Nanobody replacements against an HTH-like domain-containing protein from Oscillospiraceae

The target sequence: MTENRLGKILRELYDSAARGHQVANIHTFAIYYANVIEKNRLSKKEILRVAGLPETYQTEISKGINLAQYVDVKNDVIERIQKIEATIGLNI

The starting nanobody, numbered sequentially along the chain rather than by an antibody scheme: DVQLVESGGGLVQPGGSLRLSCAASGDVSSINLTGWYRQAPGKQRELVATISNSGSTYYADSVKGRFTISRDNAKNTVYLQMNSLRPEDTAVYYCNAVVYSRNIPPLYYWGQGTLVTVSS

Predicted complex (target, then binder):
Amino acid sequence: MTENRLGKILRELYDSAARGHQVANIHTFAIYYANVIEKNRLSKKEILRVAGLPETYQTEISKGINLAQYVDVKNDVIERIQKIEATIGLNI
Amino acid sequence: DVQLVESGGGLVQPGGSLRLSCAASGDVSSINLTGWYRQAPGKQRELVATISNSGSTYYADSVKGRFTISRDNAKNTVYLQMNSLRPEDTAVYYCNAVVYSRNIPPLYYWGQGTLVTVSS
Repeated sequence: MTENRLGKILRELYDSAARGHQVANIHTFAIYYANVIEKNRLSKKEILRVAGLPETYQTEISKGINLAQYVDVKNDVIERIQKIEATIGLNI
Repeated sequence: DVQLVESGGGLVQPGGSLRLSCAASGDVSSINLTGWYRQAPGKQRELVATISNSGSTYYADSVKGRFTISRDNAKNTVYLQMNSLRPEDTAVYYCNAVVYSRNIPPLYYWGQGTLVTVSS
């Protein structure tokens, strides 16, 4: 999993977010991928650049990563992410 | 680790039925979501149906009303009952399991696939 793949997933989650929930979808993205981002030392700035989102959203990604210590995403979020991953490429 | 073994594929006429099985072994208590994907020749793998550890289900529009996903917890097996089969349902069907926790990267496990052919 790379910044390029994560940025494409983030773009799709952001674009498909319900009205007024774009930032909440940044948070759920960051909760889901928190371990991937931290263990692989992935650049939040580069993820946002690939997603075509403002780099000021780094704060929102950081909030989601911190929340991941306390919460998990719901199964319907996992399903949405799996659909996006399948569209962008194979899950591995 | 989780291991998945599909079975139940075969050749069937249009309008027929098949039941696919996905037997899970290993660390099965960690699975959050089990699903069926399919891949027709020359096409991308697509999501067909899922069942969560709480029993919630999802179906792709193309199979809704014809396919049913279910789980037998005693056997650690997920089933896909496919009714009213059509030639466009022809594909290799893959079982998938998602293991998700904040403490690990999301992990995806795949079976080897089982071929379903719907043809006269």

All structures and binding effects described here were computed, not measured.

1. The first trial put arginine in place of the binder's Ser101, in CDR3, and the variant ranked about the same. Serine only grazed the target's Asp72, and arginine did no more, forming no salt bridge despite its opposite charge. The starting sequence remained the working design.

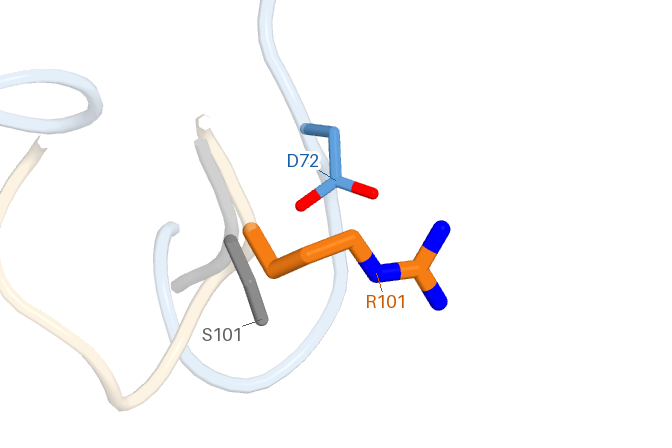
Arginine in place of Ser101 near Asp72, with the old side chain gray, the new one orange and target residues blue. In every panel, a dashed line is a polar contact in that particular model; the text goes by what most predictions agree on, which may be fewer bonds.

2. With asparagine in place of Ser30, in CDR1, predicted affinity rose sharply. Neither residue held a steady contact with the target, so the effect was presumably indirect. The binder shifted: its Asn32 met the target's Gln82, and its framework residues Tyr37 and Leu47 settled against Leu90 and Thr87. In exchange, binder Leu33 left Glu79, Leu47 left Lys83, and Tyr37 gave up a hydrogen bond to Gln82. This variant became the working design.

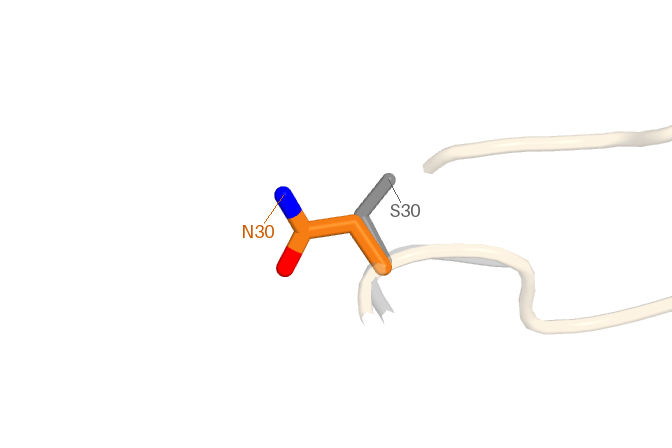
Asparagine in place of Ser30, with the old binder superimposed on the new pose and no target residue close enough to draw.

3. Isoleucine in place of Leu33, also in CDR1, ranked far worse. Leucine had rested against the target's Gln82, whereas isoleucine lay against Ile78 and Glu79. The binder slid, losing the contacts it had just gained with Gln82, Leu90 and Thr87. Isoleucine branches closer to the backbone, and that shape may have fitted the working pose less well.

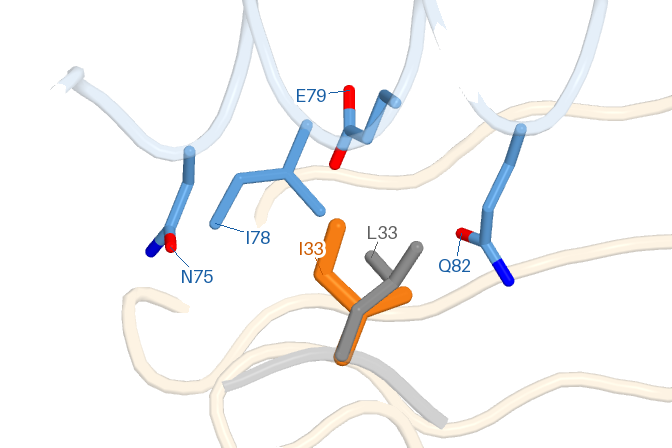
Isoleucine in place of Leu33, with target Asn75, Ile78, Glu79 and Gln82.

4. This trial combined arginine in place of Ser54, in CDR2, with tyrosine in place of Arg102, in CDR3. The predicted effect was strongly negative. Ser54 had hydrogen-bonded to the target's Glu79 through both side chain and backbone, while Arg102 had made a salt bridge with Asp72 and a backbone hydrogen bond to Asn35. The variant had no reliable pose, and this trial alone could not separate the two replacements.

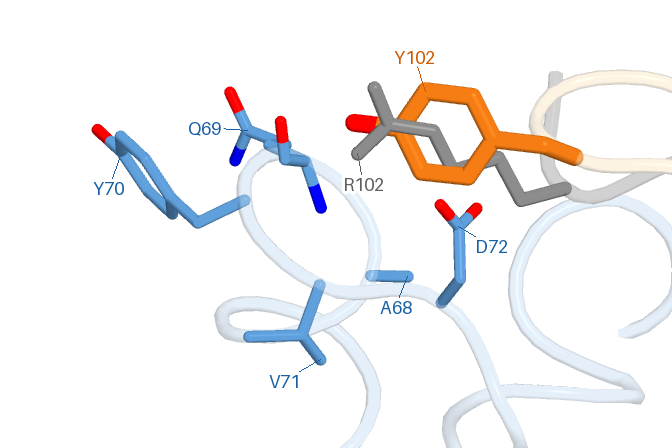
Tyrosine in place of Arg102, superimposed on the earlier pose, with target Ala68 through Asp72.

5. Leucine in place of Asn103, in CDR3, was predicted to be very harmful. Asn103 had bonded to the target's Asn35 through its backbone, which leucine could in principle also do, yet no dependable pose emerged. The contacts did not explain this, though the small polar side chain may have helped shape the loop.

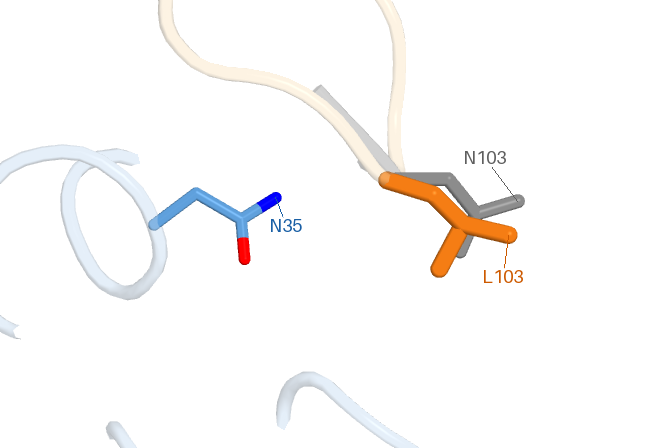
Leucine in place of Asn103, beside target Asn35.

6. Tyrosine in place of Arg102, now on its own, ranked far worse. Arginine's contacts with the target's Asp72 and Asn35 disappeared, and the ring lay against Ala68 and Gln69 instead. The binder shifted, with its framework leaving Leu90 and Thr87. A bulky, rigid ring seemed poorly suited to the spot beside Asp72, and this replacement could have sufficed to explain trial 4.

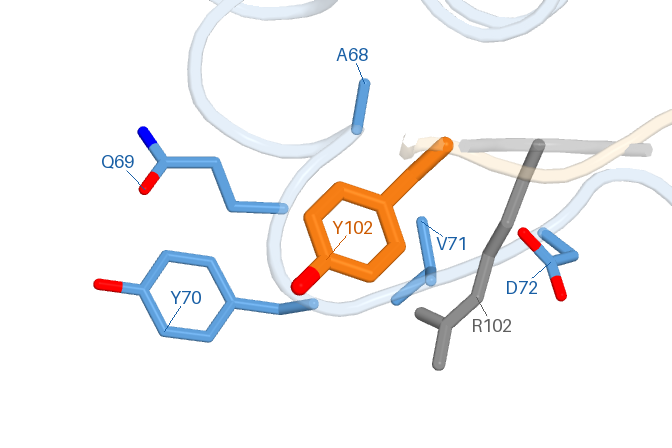
Tyrosine in place of Arg102, with target Ala68, Gln69, Tyr70, Val71 and Asp72.

7. Predicted affinity fell steeply with leucine in place of Asn32, in CDR1. Asparagine had sat against the target's Gln82, and the variant could not be placed with confidence. Leucine is similar in size but has no amide, which suggested that polarity or exact shape mattered beside that glutamine.

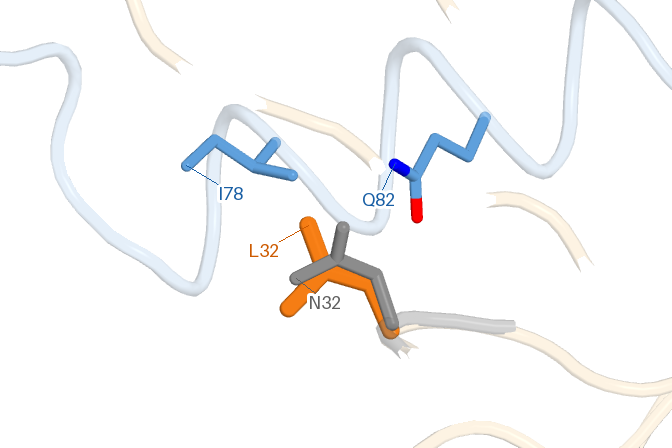
Leucine in place of Asn32, superimposed on the earlier pose, with target Ile78 and Gln82.

8. For arginine in place of Ser56, in CDR2, the predicted effect was strongly negative. Serine had only brushed the target's Glu79; arginine formed a salt bridge with it and also reached Asp76. However, the binder moved, and its Asn32, Tyr37 and Leu47 lost the target's Gln82, Leu90 and Ala86, respectively. The attractive charge pair apparently came at the cost of the wider fit.

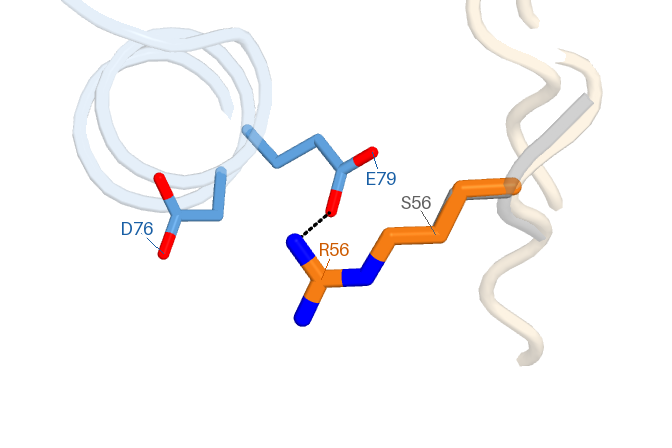
Arginine in place of Ser56, with target Asp76 and Glu79.

9. Leucine in place of Pro106, in CDR3, ranked worse. Proline had lain against the target's Tyr32, while leucine turned to Asn35 and Lys39, and the binder's Ile104 took over the tyrosine contact. As the pose changed, binder Asn32 and Leu33 left Gln82, and Ser52 lost its hydrogen bond to Glu79. Proline's rigid ring probably helped hold the loop in register.

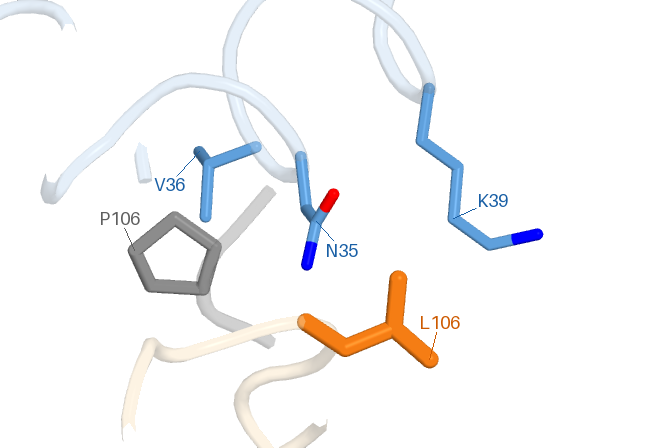
Leucine in place of Pro106, with target Asn35, Val36 and Lys39.

10. Histidine in place of the binder's Asn32 was predicted to be very harmful. As with leucine, no trustworthy pose remained to show a substitute for the contact with the target's Gln82. Histidine can form hydrogen bonds, so polarity alone seemed insufficient; the position appeared to favor the compact amide.

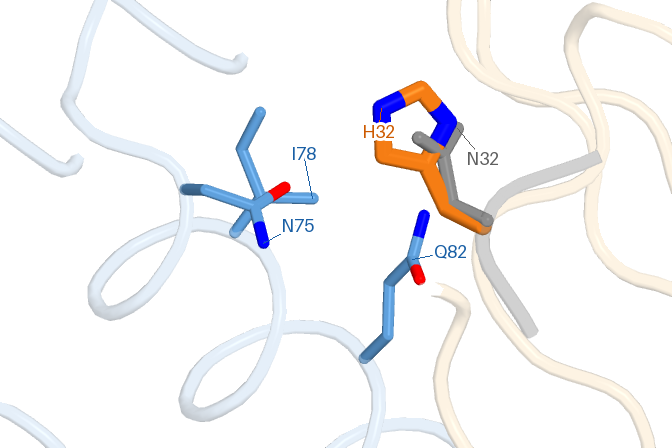
Histidine in place of Asn32, with target Asn75, Ile78 and Gln82.

11. With arginine in place of Tyr108, in CDR3, predicted affinity dropped sharply. Tyrosine had both leaned on the target's Glu85 and hydrogen-bonded to it. Arginine might have paired with that acid, but the model found no convincing pose. A flexible cation was apparently a poor substitute for a flat ring bearing a hydroxyl.

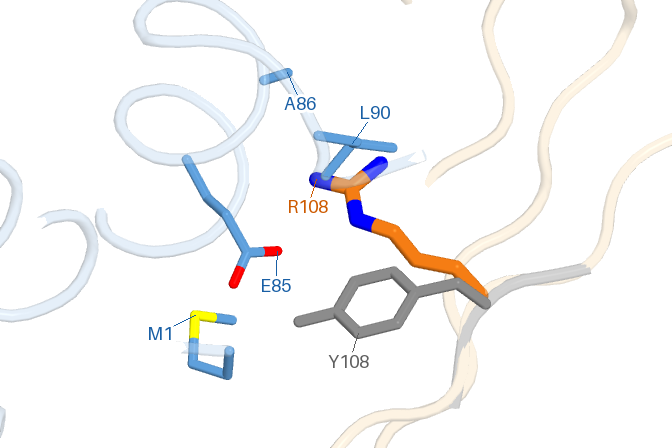
Arginine in place of Tyr108, superimposed on the earlier pose, with target Met1, Glu85, Ala86 and Leu90.

12. Tyrosine in place of Ser52, in CDR2, together with aspartate in place of Tyr100, in CDR3, ranked far worse. Ser52 had hydrogen-bonded to the target's Glu79, and Tyr100 had covered Tyr32 and Ile78. The variant's pose was uncertain. Crowding near the glutamate or a charge on that largely nonpolar patch could each have been responsible.

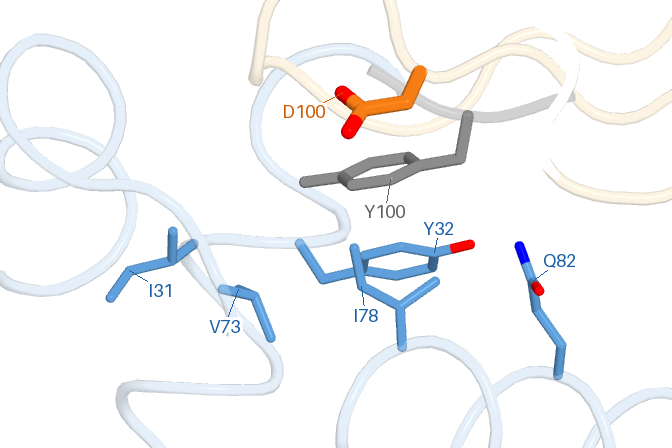
Aspartate in place of Tyr100, with target Ile31, Tyr32, Val73, Ile78 and Gln82.

13. The predicted effect of glutamate in place of Tyr100 plus phenylalanine in place of Tyr108 was strongly negative. The first replacement put an acid where a ring had met the target's Tyr32 and Ile78; the second removed the hydroxyl suited to bonding with Glu85. Again there was no reliable pose, and neither replacement could be singled out.

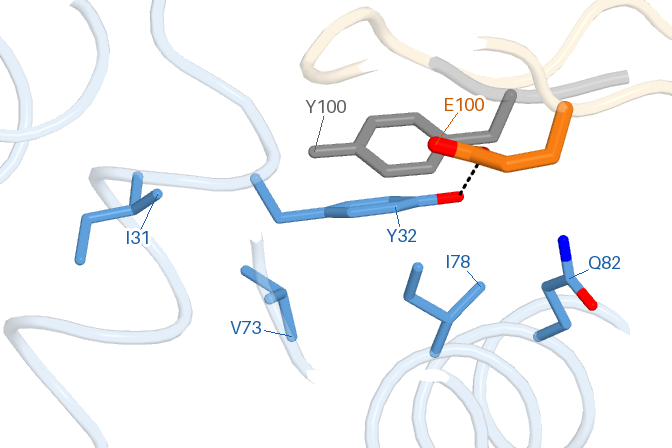
Glutamate in place of Tyr100, with target Ile31, Tyr32, Val73, Ile78 and Gln82.

14. Asparagine in place of Arg102 and glutamine in place of Leu107, both in CDR3, together ranked better. Asn102 stayed against the target's Asp72 without arginine's salt bridge or backbone bond to Asn35, so neither was essential in this combination. Position 107 had no steady target contact before or after. Elsewhere, the binder's Asn32 gained a hydrogen bond to Gln82. The credit could not be divided between the replacements, and both were carried into the working design.

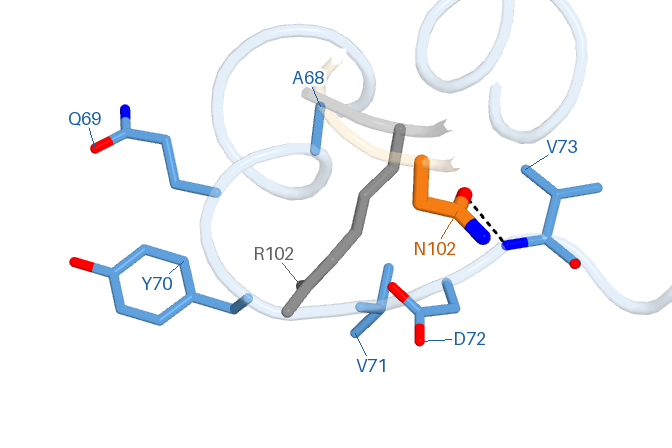
Asparagine in place of Arg102, with target Ala68 through Val73.

15. Predicted affinity fell a long way with arginine in place of Ser56 and valine in place of Tyr100. Where serine had hardly reached the target's Glu79, arginine made salt bridges to it and to Asp76. Valine kept tyrosine's contacts with Tyr32 and Ile78. The pose shifted, pulling binder Asn32 from Gln82 and Tyr37 from Leu90. Arginine alone had done much the same in trial 8, so valine's own effect remained unclear.

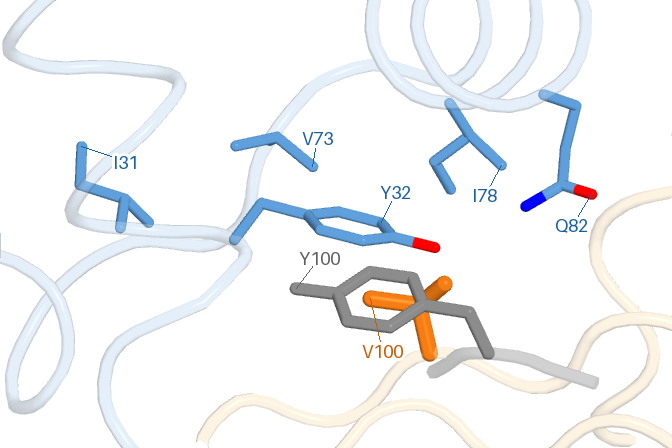
Valine in place of Tyr100, with target Ile31, Tyr32, Val73, Ile78 and Gln82.

16. Histidine in place of Pro105 with threonine in place of Tyr108, both in CDR3, was predicted to be very harmful. Histidine retained proline's contact with the target's Asn35 and added Val36. Threonine bonded to Gln82 instead of Glu85, while binder Asn32 and Leu33 both lost Gln82 as the pose moved. A looser loop, the missing aromatic ring, or both may have been the cause.

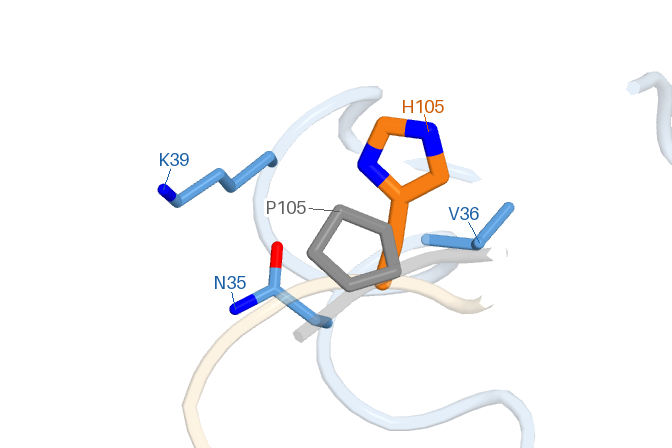
Histidine in place of Pro105, with target Asn35, Val36 and Lys39.

17. Isoleucine in place of Tyr58, in CDR2, ranked worse. Both side chains touched the target's Lys83 and Thr87. Nearby, binder Ser56 gained a hydrogen bond to Lys83, but Ser54 lost its backbone bond to Glu79. The broad ring may have covered this surface better and helped position the loop.

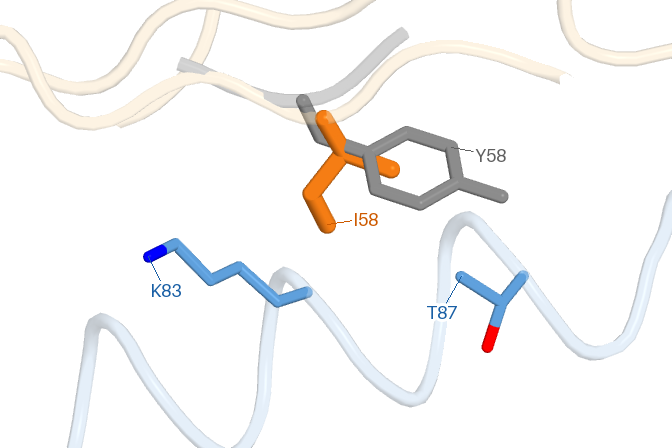
Isoleucine in place of Tyr58, with target Lys83 and Thr87.

18. For proline in place of Ser54, in CDR2, the predicted effect was strongly negative. Serine had held the target's Glu79 with both side-chain and backbone hydrogen bonds, and the variant had no dependable pose. Proline lacks a hydroxyl and a backbone NH and restricts the loop, any of which could have disrupted that grip.

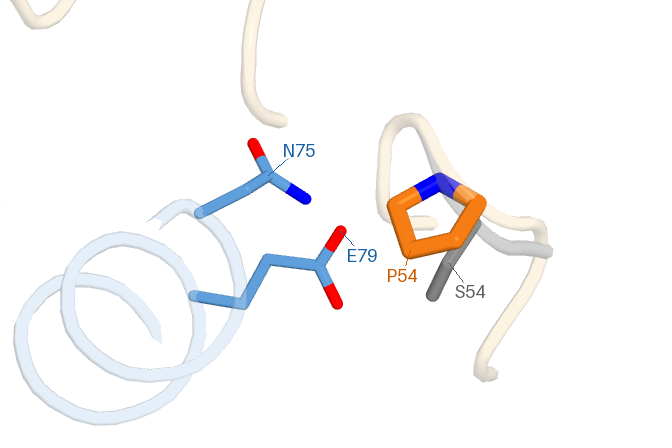
Proline in place of Ser54, superimposed on the earlier pose, with target Asn75 and Glu79.

The best design overall came from trial 14, with asparagine in place of Ser30, asparagine in place of Arg102 and glutamine in place of Leu107. It ranked far better than the start, and its interface was predicted with confidence.

Its sequence: DVQLVESGGGLVQPGGSLRLSCAASGDVSNINLTGWYRQAPGKQRELVATISNSGSTYYADSVKGRFTISRDNAKNTVYLQMNSLRPEDTAVYYCNAVVYSNNIPPQYYWGQGTLVTVSS

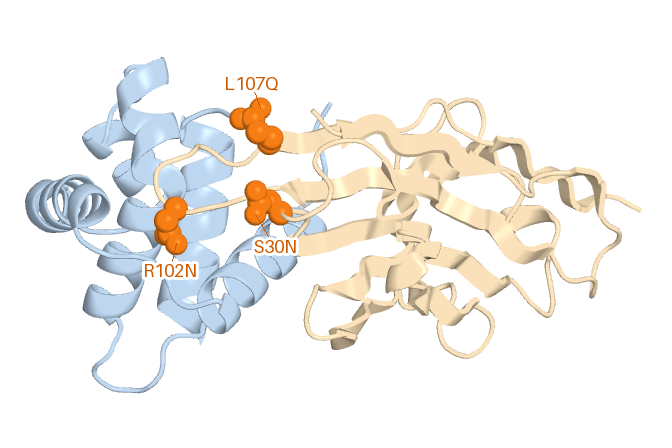
The final complex, with the target pale blue, the binder pale orange and the side chains that differ from the start as orange spheres.

The predictions favored a binder seated along the target's helix from Ile78 to Thr87. The target's Gln82 was best met by asparagine at binder position 32 and leucine at 33, with Val98 alongside. Glu79 took hydrogen bonds from the small serines at 52 and 54. Tyrosine was preferred at 58, over Lys83 and Thr87, and at 108, against Glu85. In the framework, Leu47 covered Ala86 and Thr87, while Tyr37, Arg45 and Trp110 gathered around the target's Leu90. Asparagine at 30 favored this seating without a steady contact of its own.

In CDR3, the favored design kept Tyr100 on the target's Tyr32 and Ile78, Asn103 and Pro105 at Asn35, and Pro106 against Tyr32, Tyr33 and Val36. The evidence for Tyr100, Pro105 and Ser52 was less direct, since they were replaced only in pairs. Beside Asp72, position 102 accommodated arginine or, with Gln107, asparagine.

The predictions argued against a tyrosine ring at 102, leucine at 103 or 106, proline at 54, and even similarly sized substitutes at 32 and 33. They also discouraged adding arginine simply because the target had an acid nearby: it was neutral in effect at 101 and very harmful at 56 and 108. Keeping the overall pose appeared to matter more than gaining a salt bridge.